Design review of a minibinder against a Campylobacter outer membrane protein

The target is the outer membrane protein beta-barrel domain-containing protein from Campylobacter.

Target sequence: MKNCVLKGVLALSLASSFALAEGGFAGVEGGYDFSSKLTSGGSIKDNRPNIGIKGGYDFDTARVYGGYFYHAKAKDSYSNIVDAKWTNHKFVIGGDYTPTIADNFKLVAGLYTGLSVINFDATANTNAGRLIYDVTKSGWLFGAKLGGEYSFDKNNALEFGLKADKSWYSSSDYIDLKTTDVGAYLGYTYKF

Starting binder sequence: DIDKDFQILREKVKDYPELQAVVDLLERIVKERVENGGEFPKFLPLKYVFNDGTEADVVFIRLSDGGLLVRLNYKGKTFVQVIHN

All structures and binding effects described here, however plausible, are computed predictions and have not been measured.

Note on L25→F: predicted binding goes down relative to the starting design, which serves as the reference. In the binder's second helix, L25 rests against target T126 and L131. With phenylalanine the complex cannot be modelled reliably, so there are no new contacts to inspect, but the ring may be too bulky for the site.

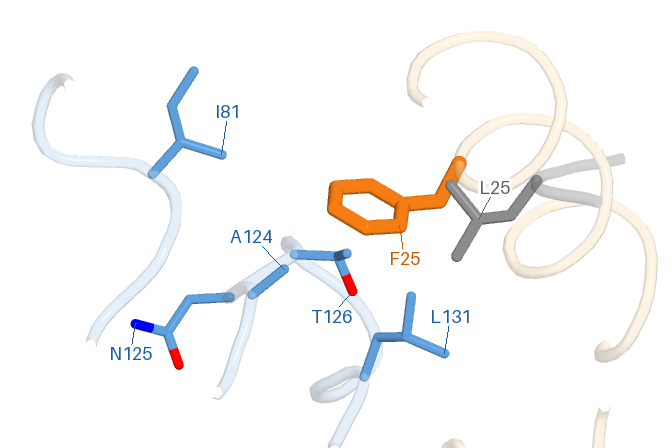
L25→F near target I81, A124, N125, T126 and L131, with the old side chain in gray, the new one in orange and target residues in blue. Here and below, any dashes link polar atoms that lie close in one sampled model; the text counts only contacts that most of the models share.

The V49→W mutant looks like a step backward in the predictions. V49, in the binder's first strand, makes a backbone hydrogen bond with target R130 and lies against R130 and I132. The tryptophan candidate has no dependable placement on the target, perhaps because so large a ring disturbs the pairing of the strands.

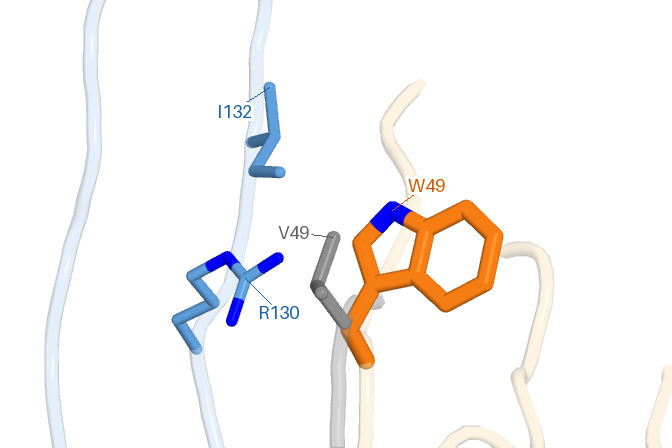
V49→W beside target R130 and I132.

Consider L44→F + N51→E, which is expected to worsen binding. First-strand L44 contacts target Y133, while loop residue N51 hydrogen-bonds to the backbone of target N127 and A128. No trustworthy arrangement emerges for the double mutant, and the loss cannot be assigned to either the larger ring or the added charge.

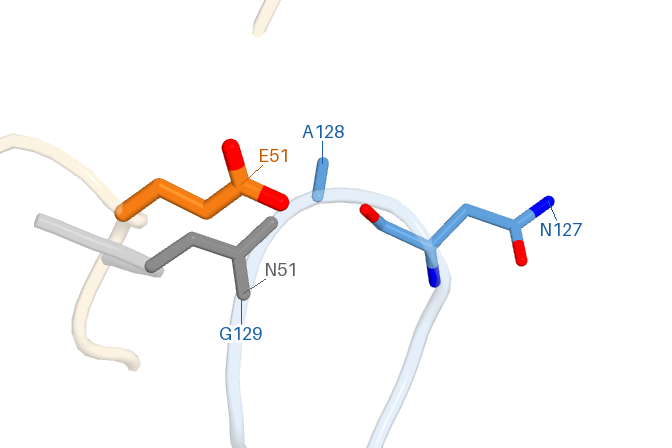
N51→E beside target N127, A128 and G129.

Taken alone, the V49→I variant is predicted to bind about as tightly as the reference. Isoleucine keeps the backbone bond to target R130 and the contacts with R130 and I132. Like valine it is beta-branched and suits a strand, which may explain why it is tolerated where tryptophan is not. V49 stays.

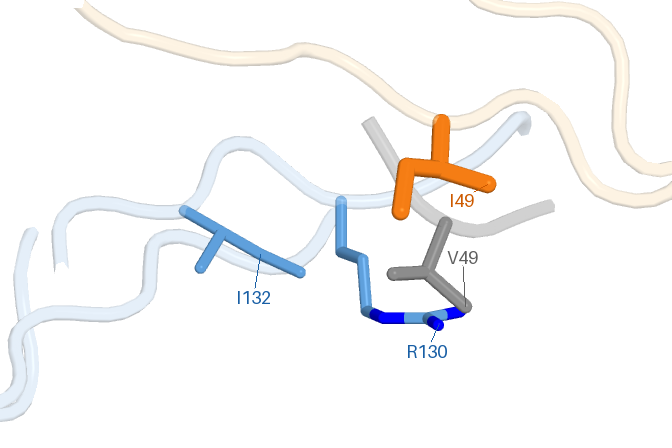
V49→I with target R130 and I132.

Applied to this binder, N51→Y is predicted to be detrimental. Tyrosine keeps the backbone bond with target A128 and spreads over N127 to G129, but exchanges the hydrogen bond to the N127 backbone for one to that of T126. Elsewhere, binder E32 and R33 gain hydrogen bonds to target S79 and the S40 backbone, respectively, and binder V49 loses its packing against target R130. These mixed changes do not clearly explain the decline.

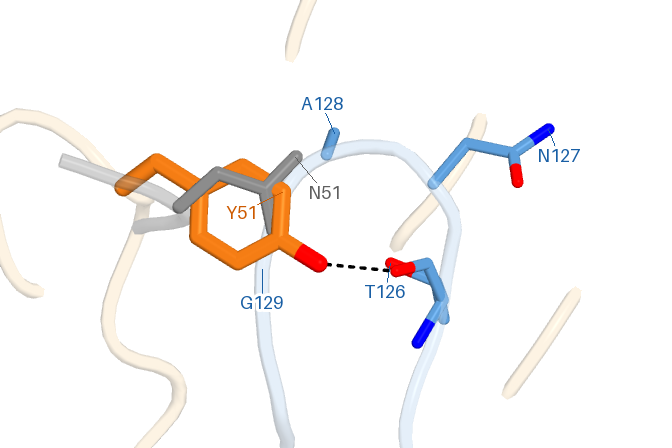
N51→Y with target T126, N127, A128 and G129.

With E32→A included, the binder is expected to outbind the reference. The glutamate, in the second helix, has no lasting contact with the target, and alanine only grazes target S79 and I81, while binder V49 loses its packing against target R130. No new contact accounts for the gain. Alanine may stabilize the helix or spare the interface a poorly paired charge. This candidate becomes the reference.

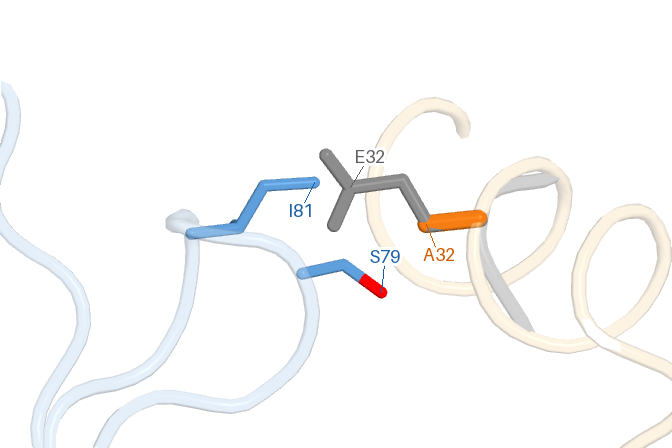
E32→A near target S79 and I81, with the old binder laid onto the new pose.

Note on L46→M + K47→R: predicted binding goes up. In the first strand, methionine contacts target L131 and Y133 as leucine does. Arginine keeps the backbone bond with target I132 and also leans against that residue, while binder V49 loses touch with it. The flexible methionine or the added arginine contact could be responsible, and both mutations are carried forward.

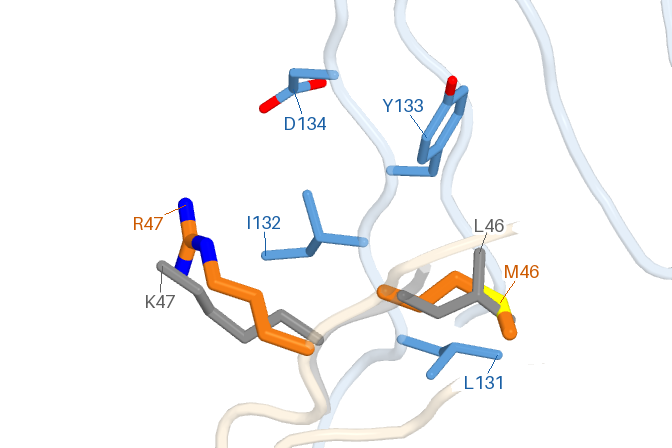
L46→M + K47→R along target L131, I132, Y133 and D134.

The L44→V mutant looks like a wash in the predictions. Valine still meets target Y133 and also reaches I175, but binder P41 loses its own contact with target I175. One hydrophobic contact appears to replace another, and the reference keeps L44.

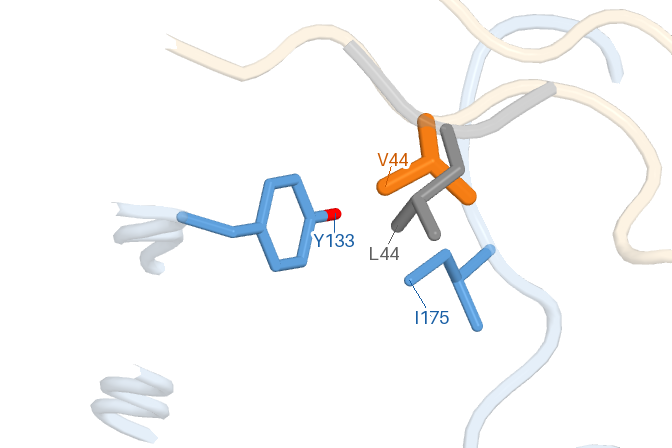
L44→V beside target Y133 and I175.

Consider R47→M, which tends to leave predicted binding alone. The backbone bond with target I132 survives, while the side-chain contact with it goes. This suggests that neither arginine's charge nor its packing is essential, and hints that M46 matters in the earlier pair, though M46 is never tested alone. R47 stays.

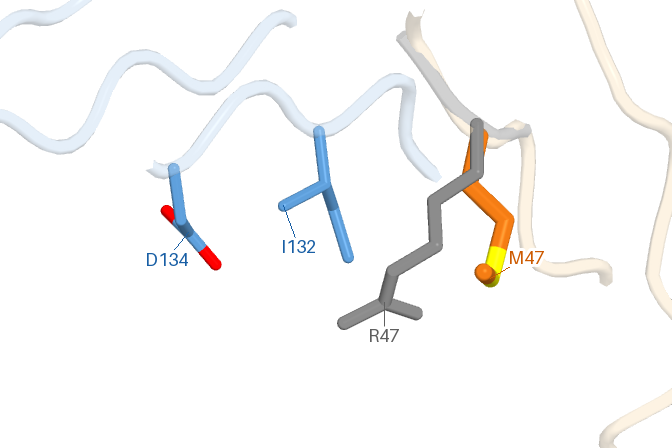
R47→M beside target I132 and D134.

On its own, F43→W may well match the reference in modelled affinity. At this first-strand position, phenylalanine contacts target D173 and Y174 and shares a backbone bond with I175. Tryptophan stays against Y174 but moves the backbone bond to D173, and binder P45 loses contact with target Y133. The target loop seems to accommodate either ring, and F43 is retained.

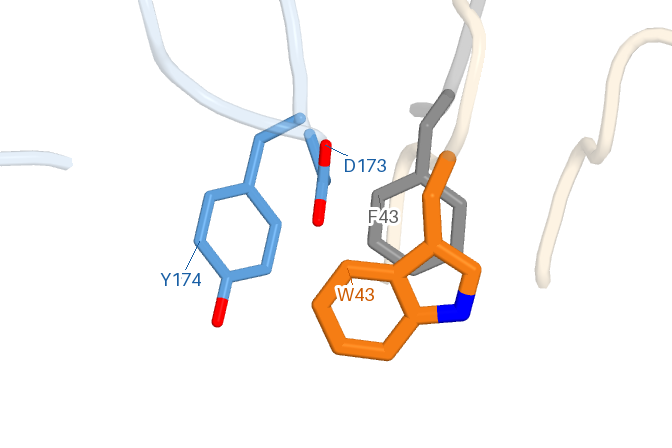
F43→W with target D173 and Y174.

Applied to this binder, G38→D is predicted to be beneficial. The loop glycine only brushes target G41, whereas aspartate sits against G41, G42 and Y78 and hydrogen-bonds to Y78. Binder R33 now contacts the same tyrosine, and binder N36 hydrogen-bonds to it. A short hydrogen-bond acceptor seems to organize this end of the helix around target Y78. The mutation joins the reference.

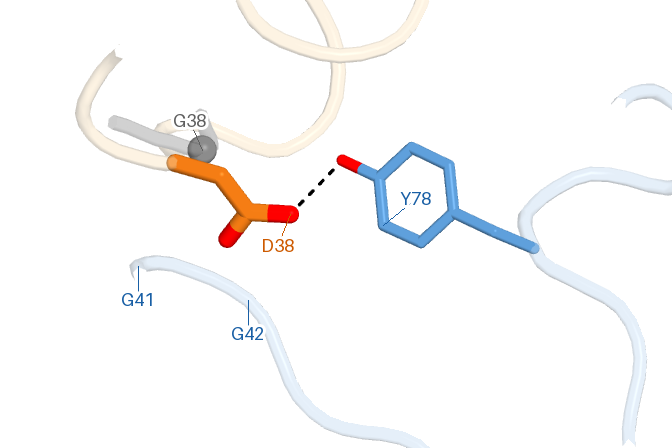
G38→D with target G41, G42 and Y78.

As long as N36→V is included, the binder is expected to underperform the reference. N36, in the second helix, hydrogen-bonds to target Y78 and S79. Valine's side chain cannot do so and finds no stable contact, while binder D38 also loses its packing against target Y78. The polar amide probably supports the whole cluster, and N36 stays.

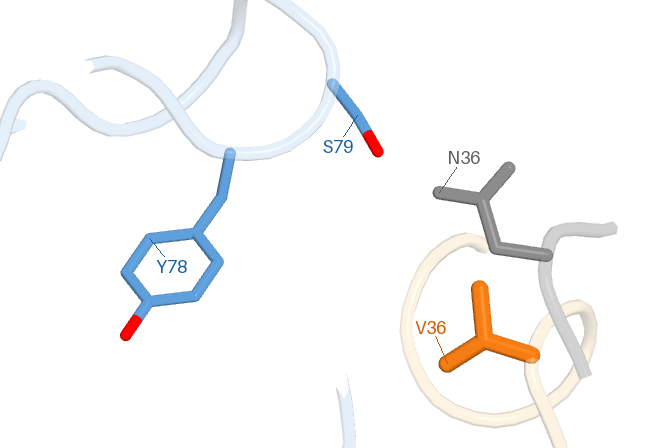
N36→V near target Y78 and S79.

Note on Y48→F: predicted binding stays put. Removing the hydroxyl from this first-strand residue costs the hydrogen bonds to target T126 and the G129 backbone, but the ring still lies along A128 to L131. Binder P45 gains contact with target Y174. The lost bonds seem to add little on balance, and the reference is unchanged.

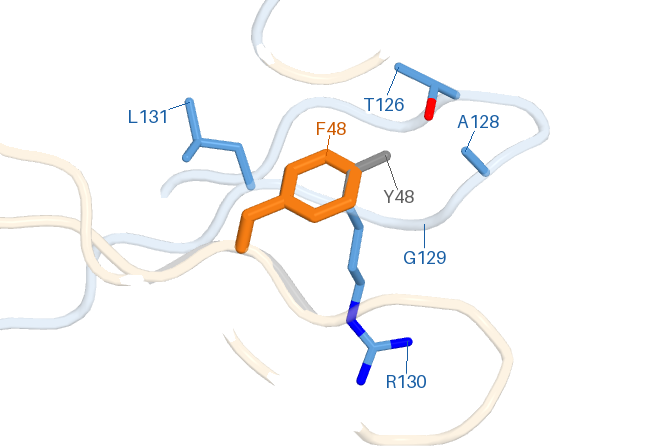
Y48→F with target T126 and A128 to L131.

The D38→T mutant looks like a step backward for modelled binding. Threonine contacts only target G41, giving up G42 and Y78, and binder R33 and N36 both lose their links to target Y78. Polarity alone is apparently not enough, as the branched hydroxyl side chain does not reproduce the carboxylate's interactions. D38 stays.

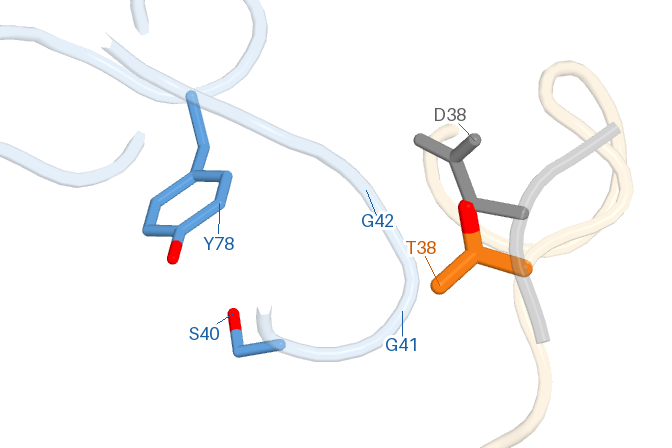
D38→T near target S40, G41, G42 and Y78.

Consider Y48→Q, which is expected to leave binding much as it is. Glutamine replaces all the tyrosine's contacts with a hydrogen bond to the backbone of target R130. Binder P45 and F50 gain contacts with target Y174 and A128, respectively, while binder M46 loses target Y133. Even the ring appears dispensable, possibly because neighbors compensate. Y48 is retained.

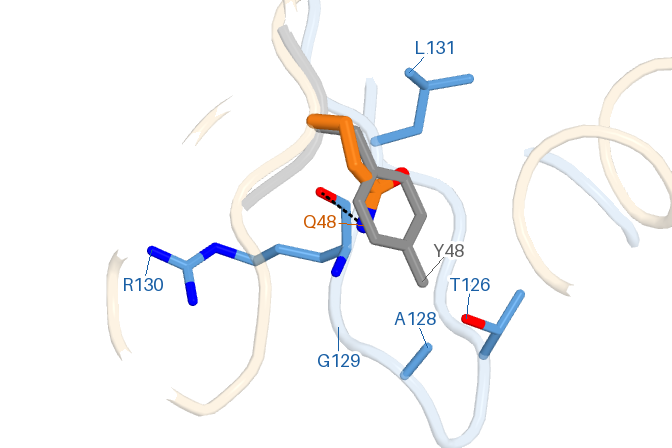
Y48→Q with target T126 and A128 to L131.

Taken together, R28→V + F50→N is predicted to bind far less tightly than the reference. In the second helix, R28 rests on target I81, which valine hardly reaches. First-strand position 50 only skims target A128 and G129, before and after. Binder A21 gains contact with target T126, but binder R33 loses target Y78, and binder N36 loses its bonds to target Y78 and S79. The helix may shift, or losing phenylalanine may unsettle the fold. Neither mutation can be singled out, and neither is kept.

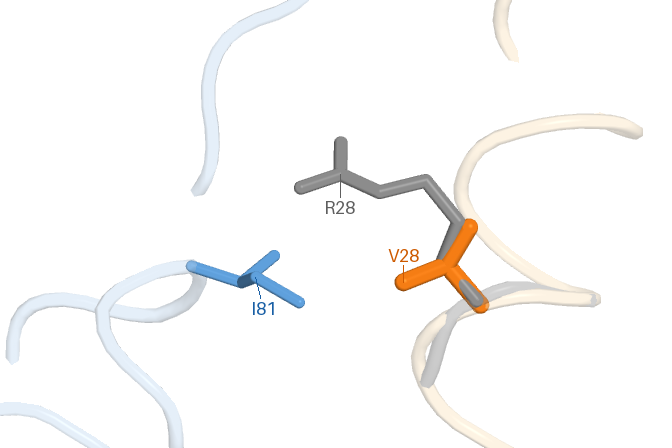
R28→V beside target I81.

Applied to this binder, D38→L + E39→Q is predicted to weaken binding. In the loop, leucine touches only target G42, and glutamine loses the glutamate's faint contact with target S40 and G41. Binder R33 and N36 again disengage from target Y78, and a new salt bridge between binder R47 and target D134 does not make up the loss. The resemblance to D38→T points to position 38, although E39→Q may contribute. The reference stands.

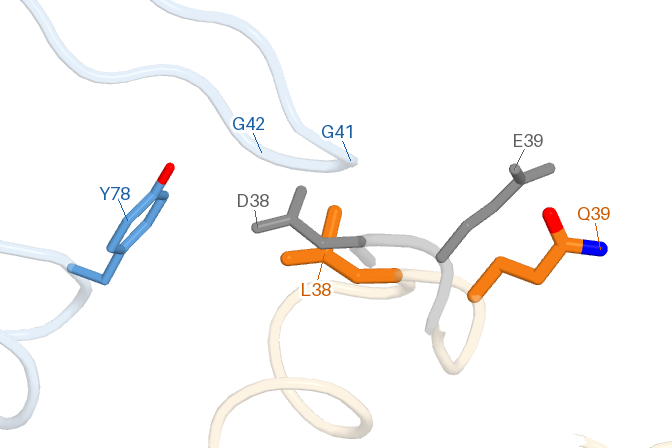
D38→L + E39→Q near target G41, G42 and Y78.

The best design of the series carries E32→A + G38→D + L46→M + K47→R. It ranks far above the start in predicted binding, and its interface is modelled with confidence.

Final binder sequence: DIDKDFQILREKVKDYPELQAVVDLLERIVKARVENGDEFPKFLPMRYVFNDGTEADVVFIRLSDGGLLVRLNYKGKTFVQVIHN

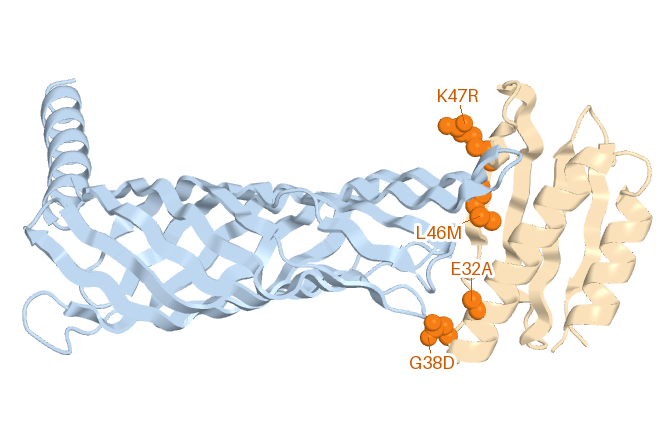
The whole final complex, with the target in pale blue, the binder in pale orange and side chains that differ from the start as orange spheres.

The predictions favor a binder whose first strand pairs with the target, with backbone bonds from binder positions 43, 47 and 49 to target I175, I132 and R130, followed by N51 against the target loop at N127 and A128. They favor moderately sized hydrophobic side chains at binder positions 25, 44 and 46 over target L131 and Y133, and a beta-branched residue at 49. There is latitude in the binder for F or W at 43, L or V at 44, R or M at 47, and Y, F or Q at 48. Around target Y78 and S79, the preference is for a polar cluster of binder R33, N36 and D38, with alanine over glutamate at 32 and with binder R28 and I29 against target I81.

The binder changes that the predictions disfavor are large aromatics at 25, 49 or 51, replacements of N36 or D38 that give up the hydrogen bonds to target Y78, and the pairs L44→F + N51→E and, above all, R28→V + F50→N.